# Reading a nanobody interface on a coiled-coil protein

The surface that this nanobody covers is built from helices, with acidic and basic side chains lying alongside hydrophobic ones. It belongs to a coiled coil domain-containing protein from a Deltaproteobacteria bacterium. All structures and binding effects described here are inferred by computation, not observed in experiments.

Target sequence: MLRKAYLKKLESRLEDWVDEISRIRGEAEKAKADMKITYREQLEVLRSRQERALERIRELRDAGAGNWGKFKSSAEGAVEDLKKAVEDAIAKLRKSA

Starting nanobody (VHH): QVQLVQSGGGLVQAGGSLRLSCAASVRFVSIKKMGWYRQAPGKQRELVADISLVGSTNYADSGKGRFTISRDNAKNTVYLQMNRLKPEDTAVYYCHASWGYGGRGEAWGQGTQVTVSS

Computed backbone of the complex, before any changes:
Amino acid sequence: MLRKAYLKKLESRLEDWVDEISRIRGEAEKAKADMKITYREQLEVLRSRQERALERIRELRDAGAGNWGKFKSSAEGAVEDLKKAVEDAIAKLRKSA
Amino acid sequence: QVQLVQSGGGLVQAGGSLRLSCAASVRFVSIKKMGWYRQAPGKQRELVADISLVGSTNYADSGKGRFTISRDNAKNTVYLQMNRLKPEDTAVYYCHASWGYGGRGEAWGQGTQVTVSS
Repeated sequence: MLRKAYLKKLESRLEDWVDEISRIRGEAEKAKADMKITYREQLEVLRSRQERALERIRELRDAGAGNWGKFKSSAEGAVEDLKKAVEDAIAKLRKSA
Repeated sequence: QVQLVQSGGGLVQAGGSLRLSCAASVRFVSIKKMGWYRQAPGKQRELVADISLVGSTNYADSGKGRFTISRDNAKNTVYLQMNRLKPEDTAVYYCHASWGYGGRGEAWGQGTQVTVSS
């Protein structure tokens, strides 16, 4: 029960960052030609970090009670890394504009 | 923009199996949920199954235990394995995808006919 509720909370956090990545993809469509390569590079970083976070969450979902704490910490770290990657991408795209 | 390309379907005898596929062509969004709906003649479109980006599944009672939904995030593709098919499963099956806060963005495939004969 508590583990299932925490997992859902962590999944929701990941999905919020996925929404931010979708916003950045939309901006890339409207971007000037000289910014398109920069957007592509940042979006590739974000895709990689999203995939890592999804994998860590899958491992946490599959974890047994004895391993749950270890996988919880790993999934939390991956979601935090994704958050930082999104924030860094936004900062870089803003500086390049 | 999301375009959904469906494949699979067709005619099968009762007790048989079919696998439906739906690939999303994605340009500007990350798809959060994908799934399958069906509509038999004279009936409302109804959920069959869906699956979230993180792998959480939801099944309607009508196919529970016989149908399995799965998702390949790298290919943006969703699959529906339908086993032990019944004539009552005869319908047009529609792929569905959603994205954005609250699932406000959505797209539908064009539909594929599944016909189960006795």

Numbering runs sequentially along each chain and follows no antibody scheme. CDR1, CDR2 and CDR3 are the binder's three variable loops. Each mutant is made from the best design so far and compared with it.

## F28I

The starting design has no reliable placement on the target, so the partners of its CDR1 residue Phe28 are unknown. What happens when isoleucine replaces the aromatic ring?

Result: The change is disfavored by the calculation, and Phe28 stays. The mutant cannot be placed reliably either, so no contacts explain the difference.

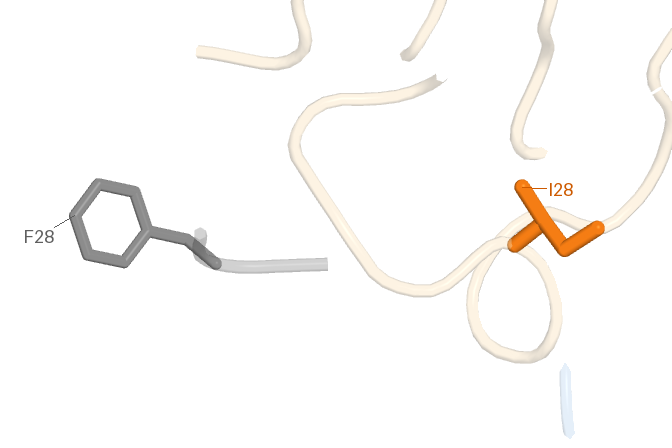
F28I, with the old side chain in gray superposed on the new pose and the new one in orange; target residues, blue in the close-ups, are too distant to appear here. Throughout, dashed lines are the polar contacts of just the one model drawn; only those that persist from model to model count as bonds in the text.

## S30T

The partners of the binder's Ser30, also in CDR1, are likewise unknown. How does threonine fare, keeping the hydroxyl and adding a methyl group?

Result: S30T is predicted to improve binding and is carried forward. The binder now has a defined pose, in which Thr30 rests against the target's Val18 and hydrogen-bonds to Arg25, with a backbone hydrogen bond to Ser22. Threonine probably suits a spot where nonpolar and polar partners lie together.

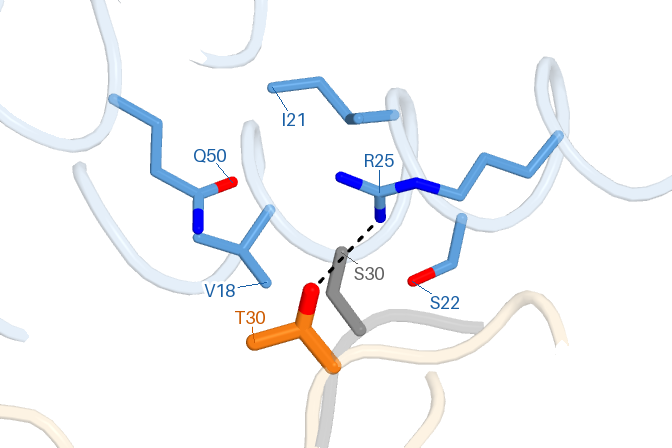
S30T with the target's Val18, Ile21, Ser22, Arg25 and Gln50.

## S52L

In CDR2, Ser52 only grazes the target's Glu11 and Glu15. What does a larger, nonpolar leucine do here?

Result: Leucine is expected to reduce affinity, so serine remains. The binder's placement becomes uncertain, perhaps because a bulky hydrocarbon is a poor neighbor for two carboxylates.

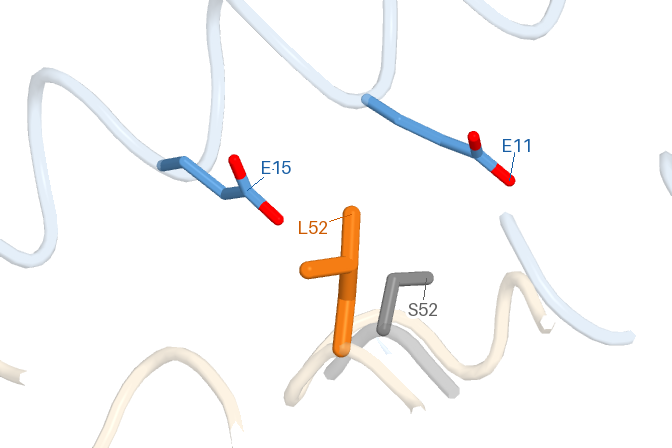
S52L beside the target's Glu11 and Glu15.

## V54L

Val54 in CDR2 lies against the target's Glu11 and Ile57 and has a backbone hydrogen bond to Arg61. How does the design respond to leucine, one carbon larger?

Result: This mutant is predicted to impair binding severely and is dropped. No dependable pose remains. The longer side chain may push the loop away from where its backbone can reach Arg61.

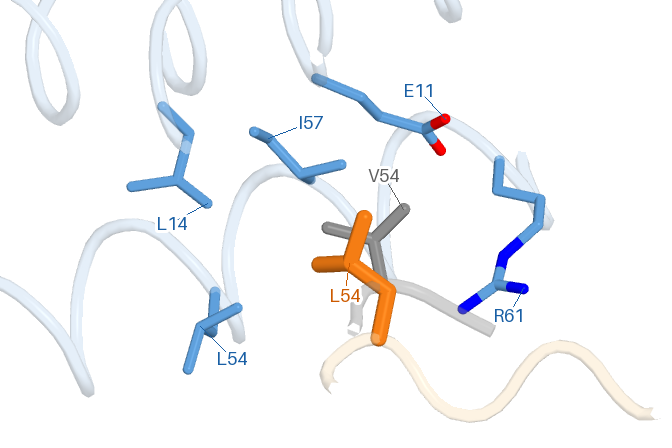
V54L among the target's Glu11, Leu14, Leu54, Ile57 and Arg61.

## R27F

Arg27 in CDR1 forms a salt bridge with the target's Glu29. What follows from exchanging it for phenylalanine?

Result: The calculation disfavors the exchange, and Arg27 is retained. The mutant lacks a well-defined position on the target. An uncharged ring cannot make the salt bridge, which plausibly helps orient the loop.

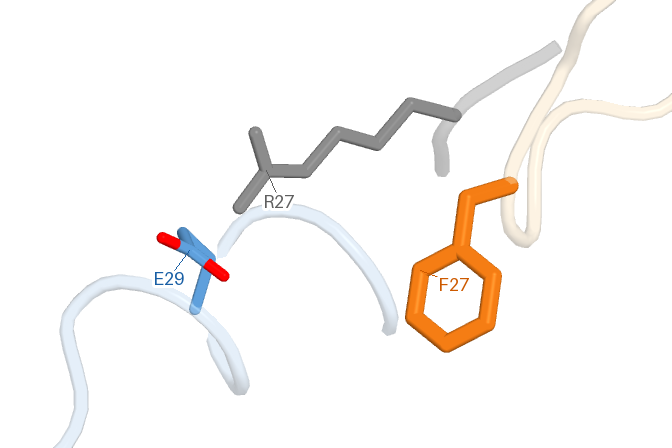
R27F superposed on the earlier pose, with the target's Glu29.

## F28M

In the best design so far, the binder's Phe28 leans on the target's Glu29. What is the effect of methionine, also hydrophobic but more flexible?

Result: Methionine is expected to reduce affinity sharply and is not kept. The model no longer settles on a pose. A flat, rigid ring may cover this helical surface in a way that aliphatic side chains cannot.

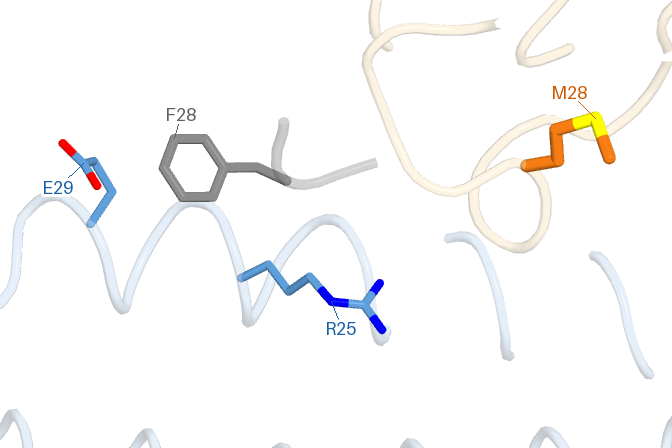
F28M superposed on the earlier pose, with the target's Arg25 and Glu29.

## V54H

The binder's Val54 contacts the target's Glu11 and Ile57, with a backbone bond to Arg61. How does the polar ring of histidine fare in its place?

Result: V54H is strongly disfavored by the calculation, leaving valine in place. As with leucine, the pose becomes unreliable. The two replacements differ in polarity but are both larger than valine, which suggests limited room.

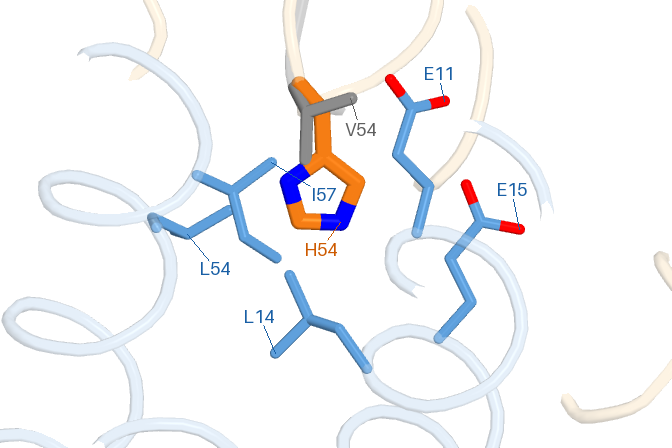
V54H among the target's Glu11, Leu14, Glu15, Leu54 and Ile57.

## S52D

The binder's Ser52 sits just within reach of the target's Glu11 and Glu15. What if it becomes aspartate, another short, polar residue?

Result: The change is predicted to impair binding greatly and is discarded. No trustworthy placement emerges. Repulsion from the two glutamates is a likely cause, so this position seems sensitive to charge as well as bulk.

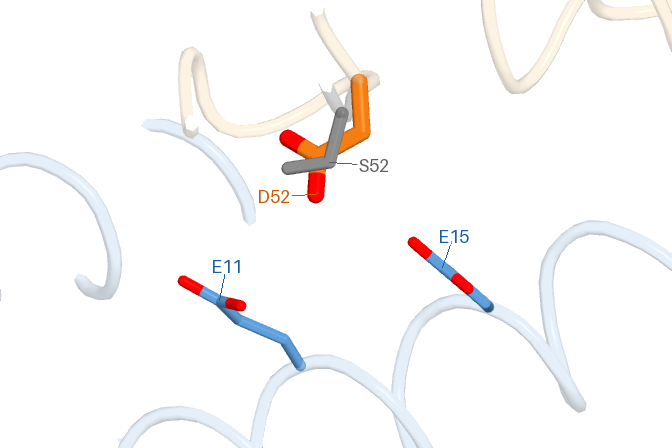
S52D beside the target's Glu11 and Glu15.

## Y101P

Tyr101 in CDR3 makes only glancing contact with the target's Asp19. What happens when proline takes its place?

Result: Proline is expected to enhance affinity substantially, and Y101P joins S30T in the best design so far. Pro101 sits against Asp19, and over in CDR1, Phe28 gains a backbone hydrogen bond to the target's Arg25. Restricting the CDR3 backbone, or removing a large ring that makes little contact, may let the whole binder seat better.

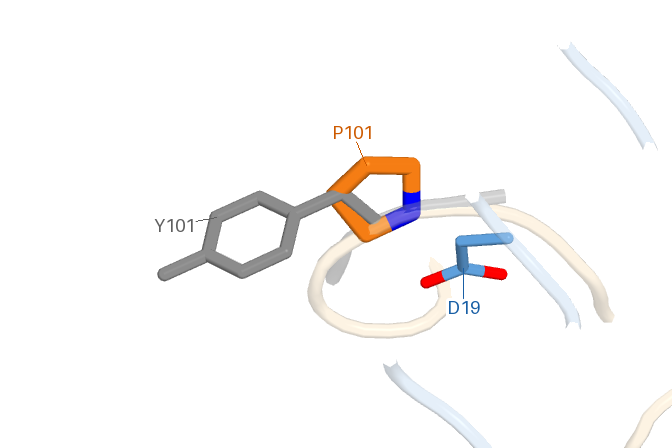
Y101P with the target's Asp19.

## V29L

Val29 in CDR1 brushes the target's Ser22 and Arg25. What comes of giving it the longer reach of leucine?

Result: V29L is predicted to impair binding, so Val29 stays. Leu29 does press against the target's Arg25, but the backbone hydrogen bond between that arginine and the binder's Phe28 disappears. The new packing may come at the expense of a more useful interaction.

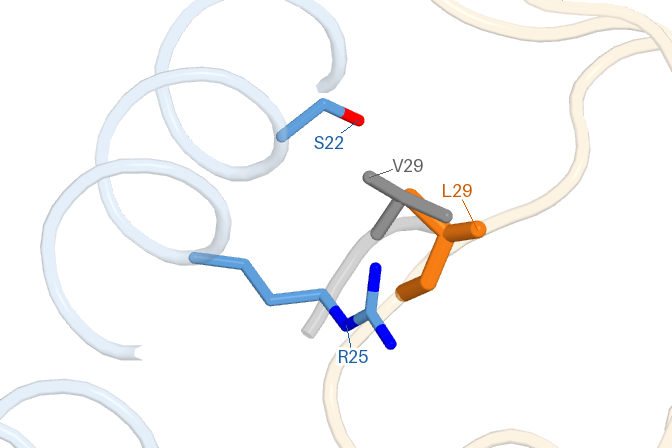
V29L with the target's Ser22 and Arg25, the earlier binder superposed on the new pose.

## L53T

Leu53 in CDR2 nestles against the target's Val18 and Leu54. How does the smaller, partly polar threonine compare?

Result: The calculation heavily disfavors threonine, and leucine is kept. The binder's position can no longer be assigned with confidence. Threonine is probably too short and too polar to span these two hydrophobic residues.

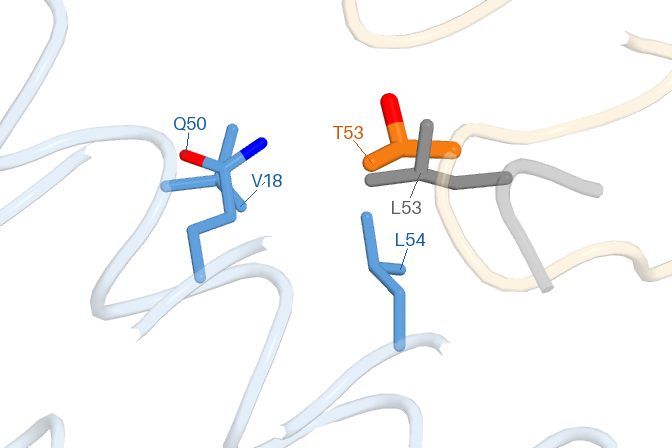
L53T with the target's Val18, Gln50 and Leu54.

## S56N

Ser56 in CDR2 hydrogen-bonds to the target's Glu11. What is the effect of trading its hydroxyl for the amide of asparagine?

Result: This trade is expected to reduce affinity and is not adopted. Asn56 still hydrogen-bonds to Glu11, so the contacts do not explain the preference for serine.

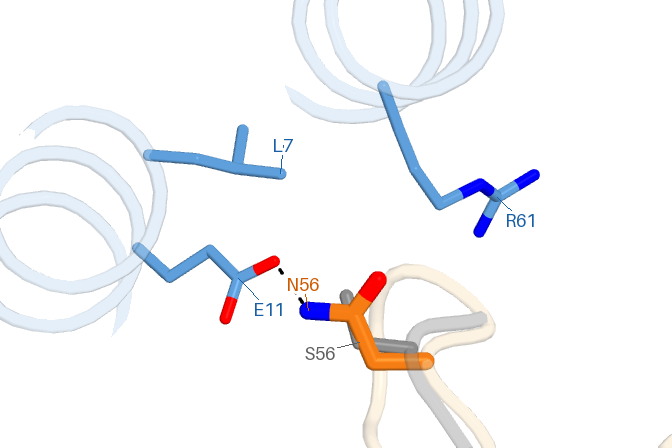
S56N with the target's Leu7, Glu11 and Arg61.

## V54Y

With Pro101 present, the binder's Val54 still touches the target's Glu11 and Ile57 and keeps its backbone bond to Arg61. What does tyrosine do here?

Result: Tyrosine is predicted to impair binding markedly, and valine remains. Tyr54 spreads over the target's Glu11, Leu14, Glu15, Leu54 and Ile57, hydrogen-bonds to the Glu11 backbone and preserves the Arg61 bond. Meanwhile, the binder's Phe28 loses its backbone bond to the target's Arg25. Accommodating the ring may strain the fit elsewhere, outweighing the added local contact.

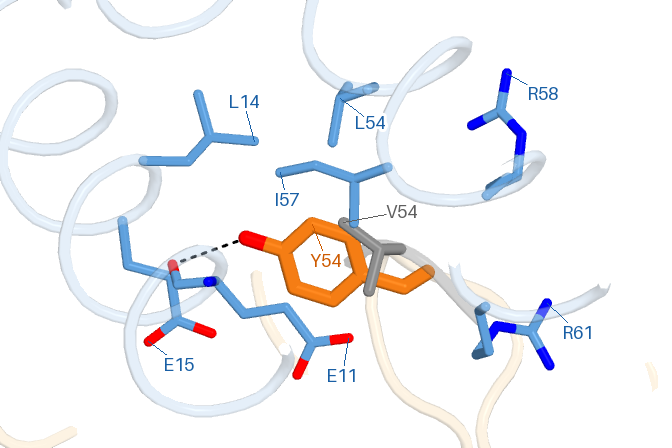
V54Y among target residues including Glu11, Leu14, Glu15, Leu54, Ile57 and Arg61.

## L53E

The binder's Leu53 lies across the target's Val18 and Leu54. What happens with glutamate, similar in size but charged?

Result: L53E is expected to reduce affinity steeply and is set aside. The mutant has no convincing pose. Burying a carboxylate against hydrocarbon is costly, and together with L53T this suggests a need for a sizable hydrophobic side chain.

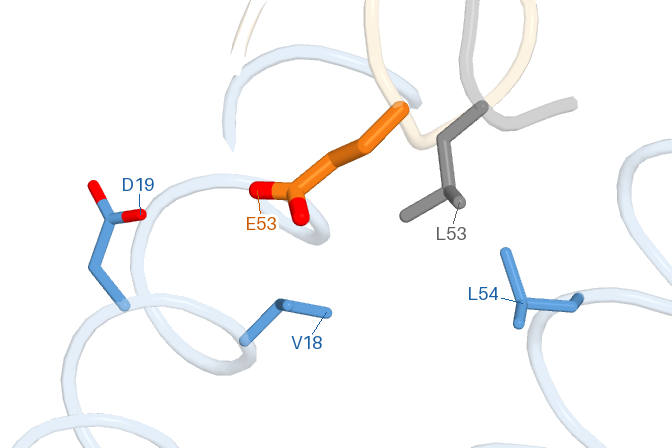
L53E with the target's Val18, Asp19 and Leu54.

## R27P

The binder's Arg27 pairs with the target's Glu29. How does a proline fare at this point in CDR1?

Result: It is strongly disfavored by the calculation, so arginine stays. The pose shifts, leaving Pro27 in faint contact with the target's Arg47 and the binder's Phe28 against the target's Leu43. Phe28 loses its packing and backbone bond with the target's Arg25, and the binder's Thr30 loses its backbone bond to Ser22. Besides removing the salt bridge, proline may reshape the loop.

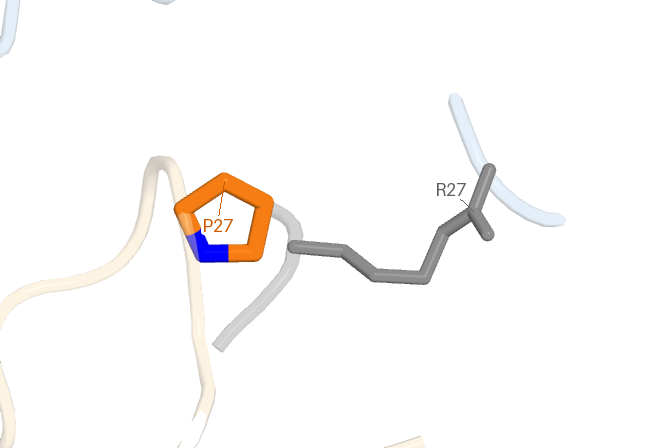
R27P, the earlier binder superposed on the new pose, with no target residue near enough to be drawn.

## V29Q

The binder's Val29 lightly touches the target's Ser22 and Arg25. What follows if it becomes a polar glutamine?

Result: Predicted binding is essentially unchanged, and the best design so far keeps valine. Gln29 skims the same two residues. This side chain seems to matter little as long as it leaves neighboring interactions intact, which leucine does not.

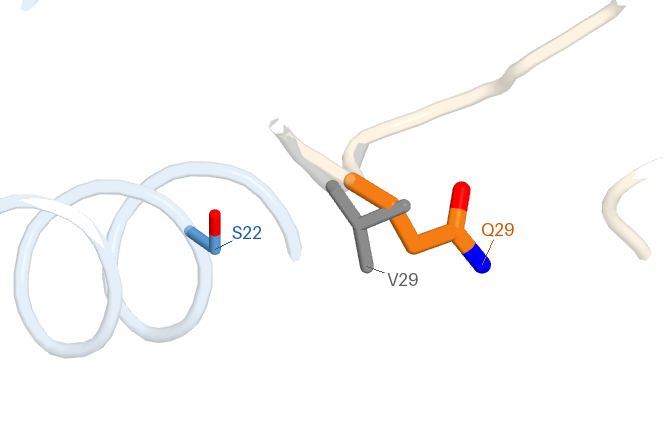
V29Q with the target's Ser22.

## G100L

Gly100 in CDR3 has marginal contact with the target's Asp19. What does adding a leucine side chain do?

Result: The addition is predicted to impair binding by a wide margin, and glycine is retained. Leu100 finds no consistent partner, while the binder's Phe28 loses both its packing and its backbone bond with the target's Arg25. Glycine may permit a loop shape next to Pro101 that leucine disturbs.

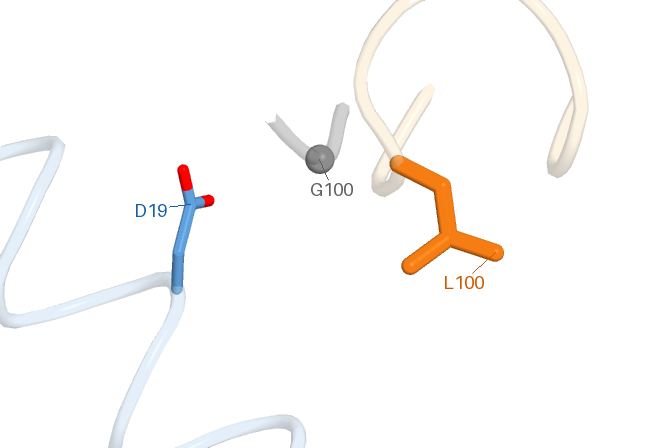
G100L with the target's Asp19.

## V54A

The binder's Val54 meets the target's Glu11 and Ile57 and has a backbone bond to Arg61. What happens when it is trimmed to alanine?

Result: Alanine is favored by the calculation and is carried forward. Ala54 preserves all of these interactions, although the binder's neighboring Gly55 loses a backbone hydrogen bond to Arg61. The contacts alone do not explain the gain. Since leucine, histidine and tyrosine are all strongly disfavored, relief of crowding is a reasonable inference.

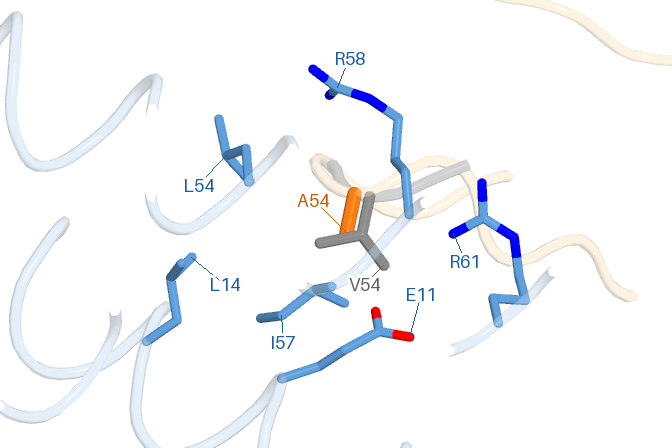
V54A among the target's Glu11, Leu14, Leu54, Ile57, Arg58 and Arg61.

## What this target wants from a binder

The best design overall combines S30T, Y101P and V54A. It has a confidently modelled interface and is predicted to bind far better than the starting nanobody.

Final sequence: QVQLVQSGGGLVQAGGSLRLSCAASVRFVTIKKMGWYRQAPGKQRELVADISLAGSTNYADSGKGRFTISRDNAKNTVYLQMNRLKPEDTAVYYCHASWGPGGRGEAWGQGTQVTVSS

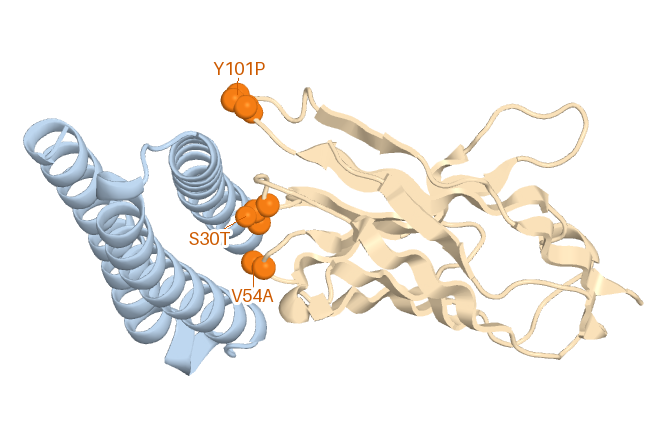
The whole final complex, with the target in pale blue, the binder in pale orange and the side chains that differ from the start as orange spheres.

CDR1 and CDR2 carry most of the modelled interface. In CDR1, the predictions favor an aromatic Phe28, which lies over the target's Arg25, Gly26 and Glu29, and a threonine at position 30, which engages the target's Val18, Ser22 and Arg25. The binder's Lys32, never varied, contacts the target's Glu15 and forms a salt bridge with Asp19. Arginine is preferred to phenylalanine or proline at position 27, although its salt bridge is not among the main final contacts.

In CDR2, the predictions favor a hydrophobic Leu53 against the target's Val18 and Leu54, flanked by small residues. Alanine at binder position 54 fits against the target's Glu11 and Ile57 and keeps the backbone bond to Arg61. The binder's small, neutral Ser52 and Ser56 both hydrogen-bond to Glu11 in the final model. In CDR3, glycine followed by proline is preferred at positions 100 and 101, probably for loop shape more than direct contact.

The predictions argue against bulk at binder positions 52, 54 and 100, negative charge at 52, and polar side chains at 53. They also discourage extra local packing that costs the backbone hydrogen bond between the binder's Phe28 and the target's Arg25.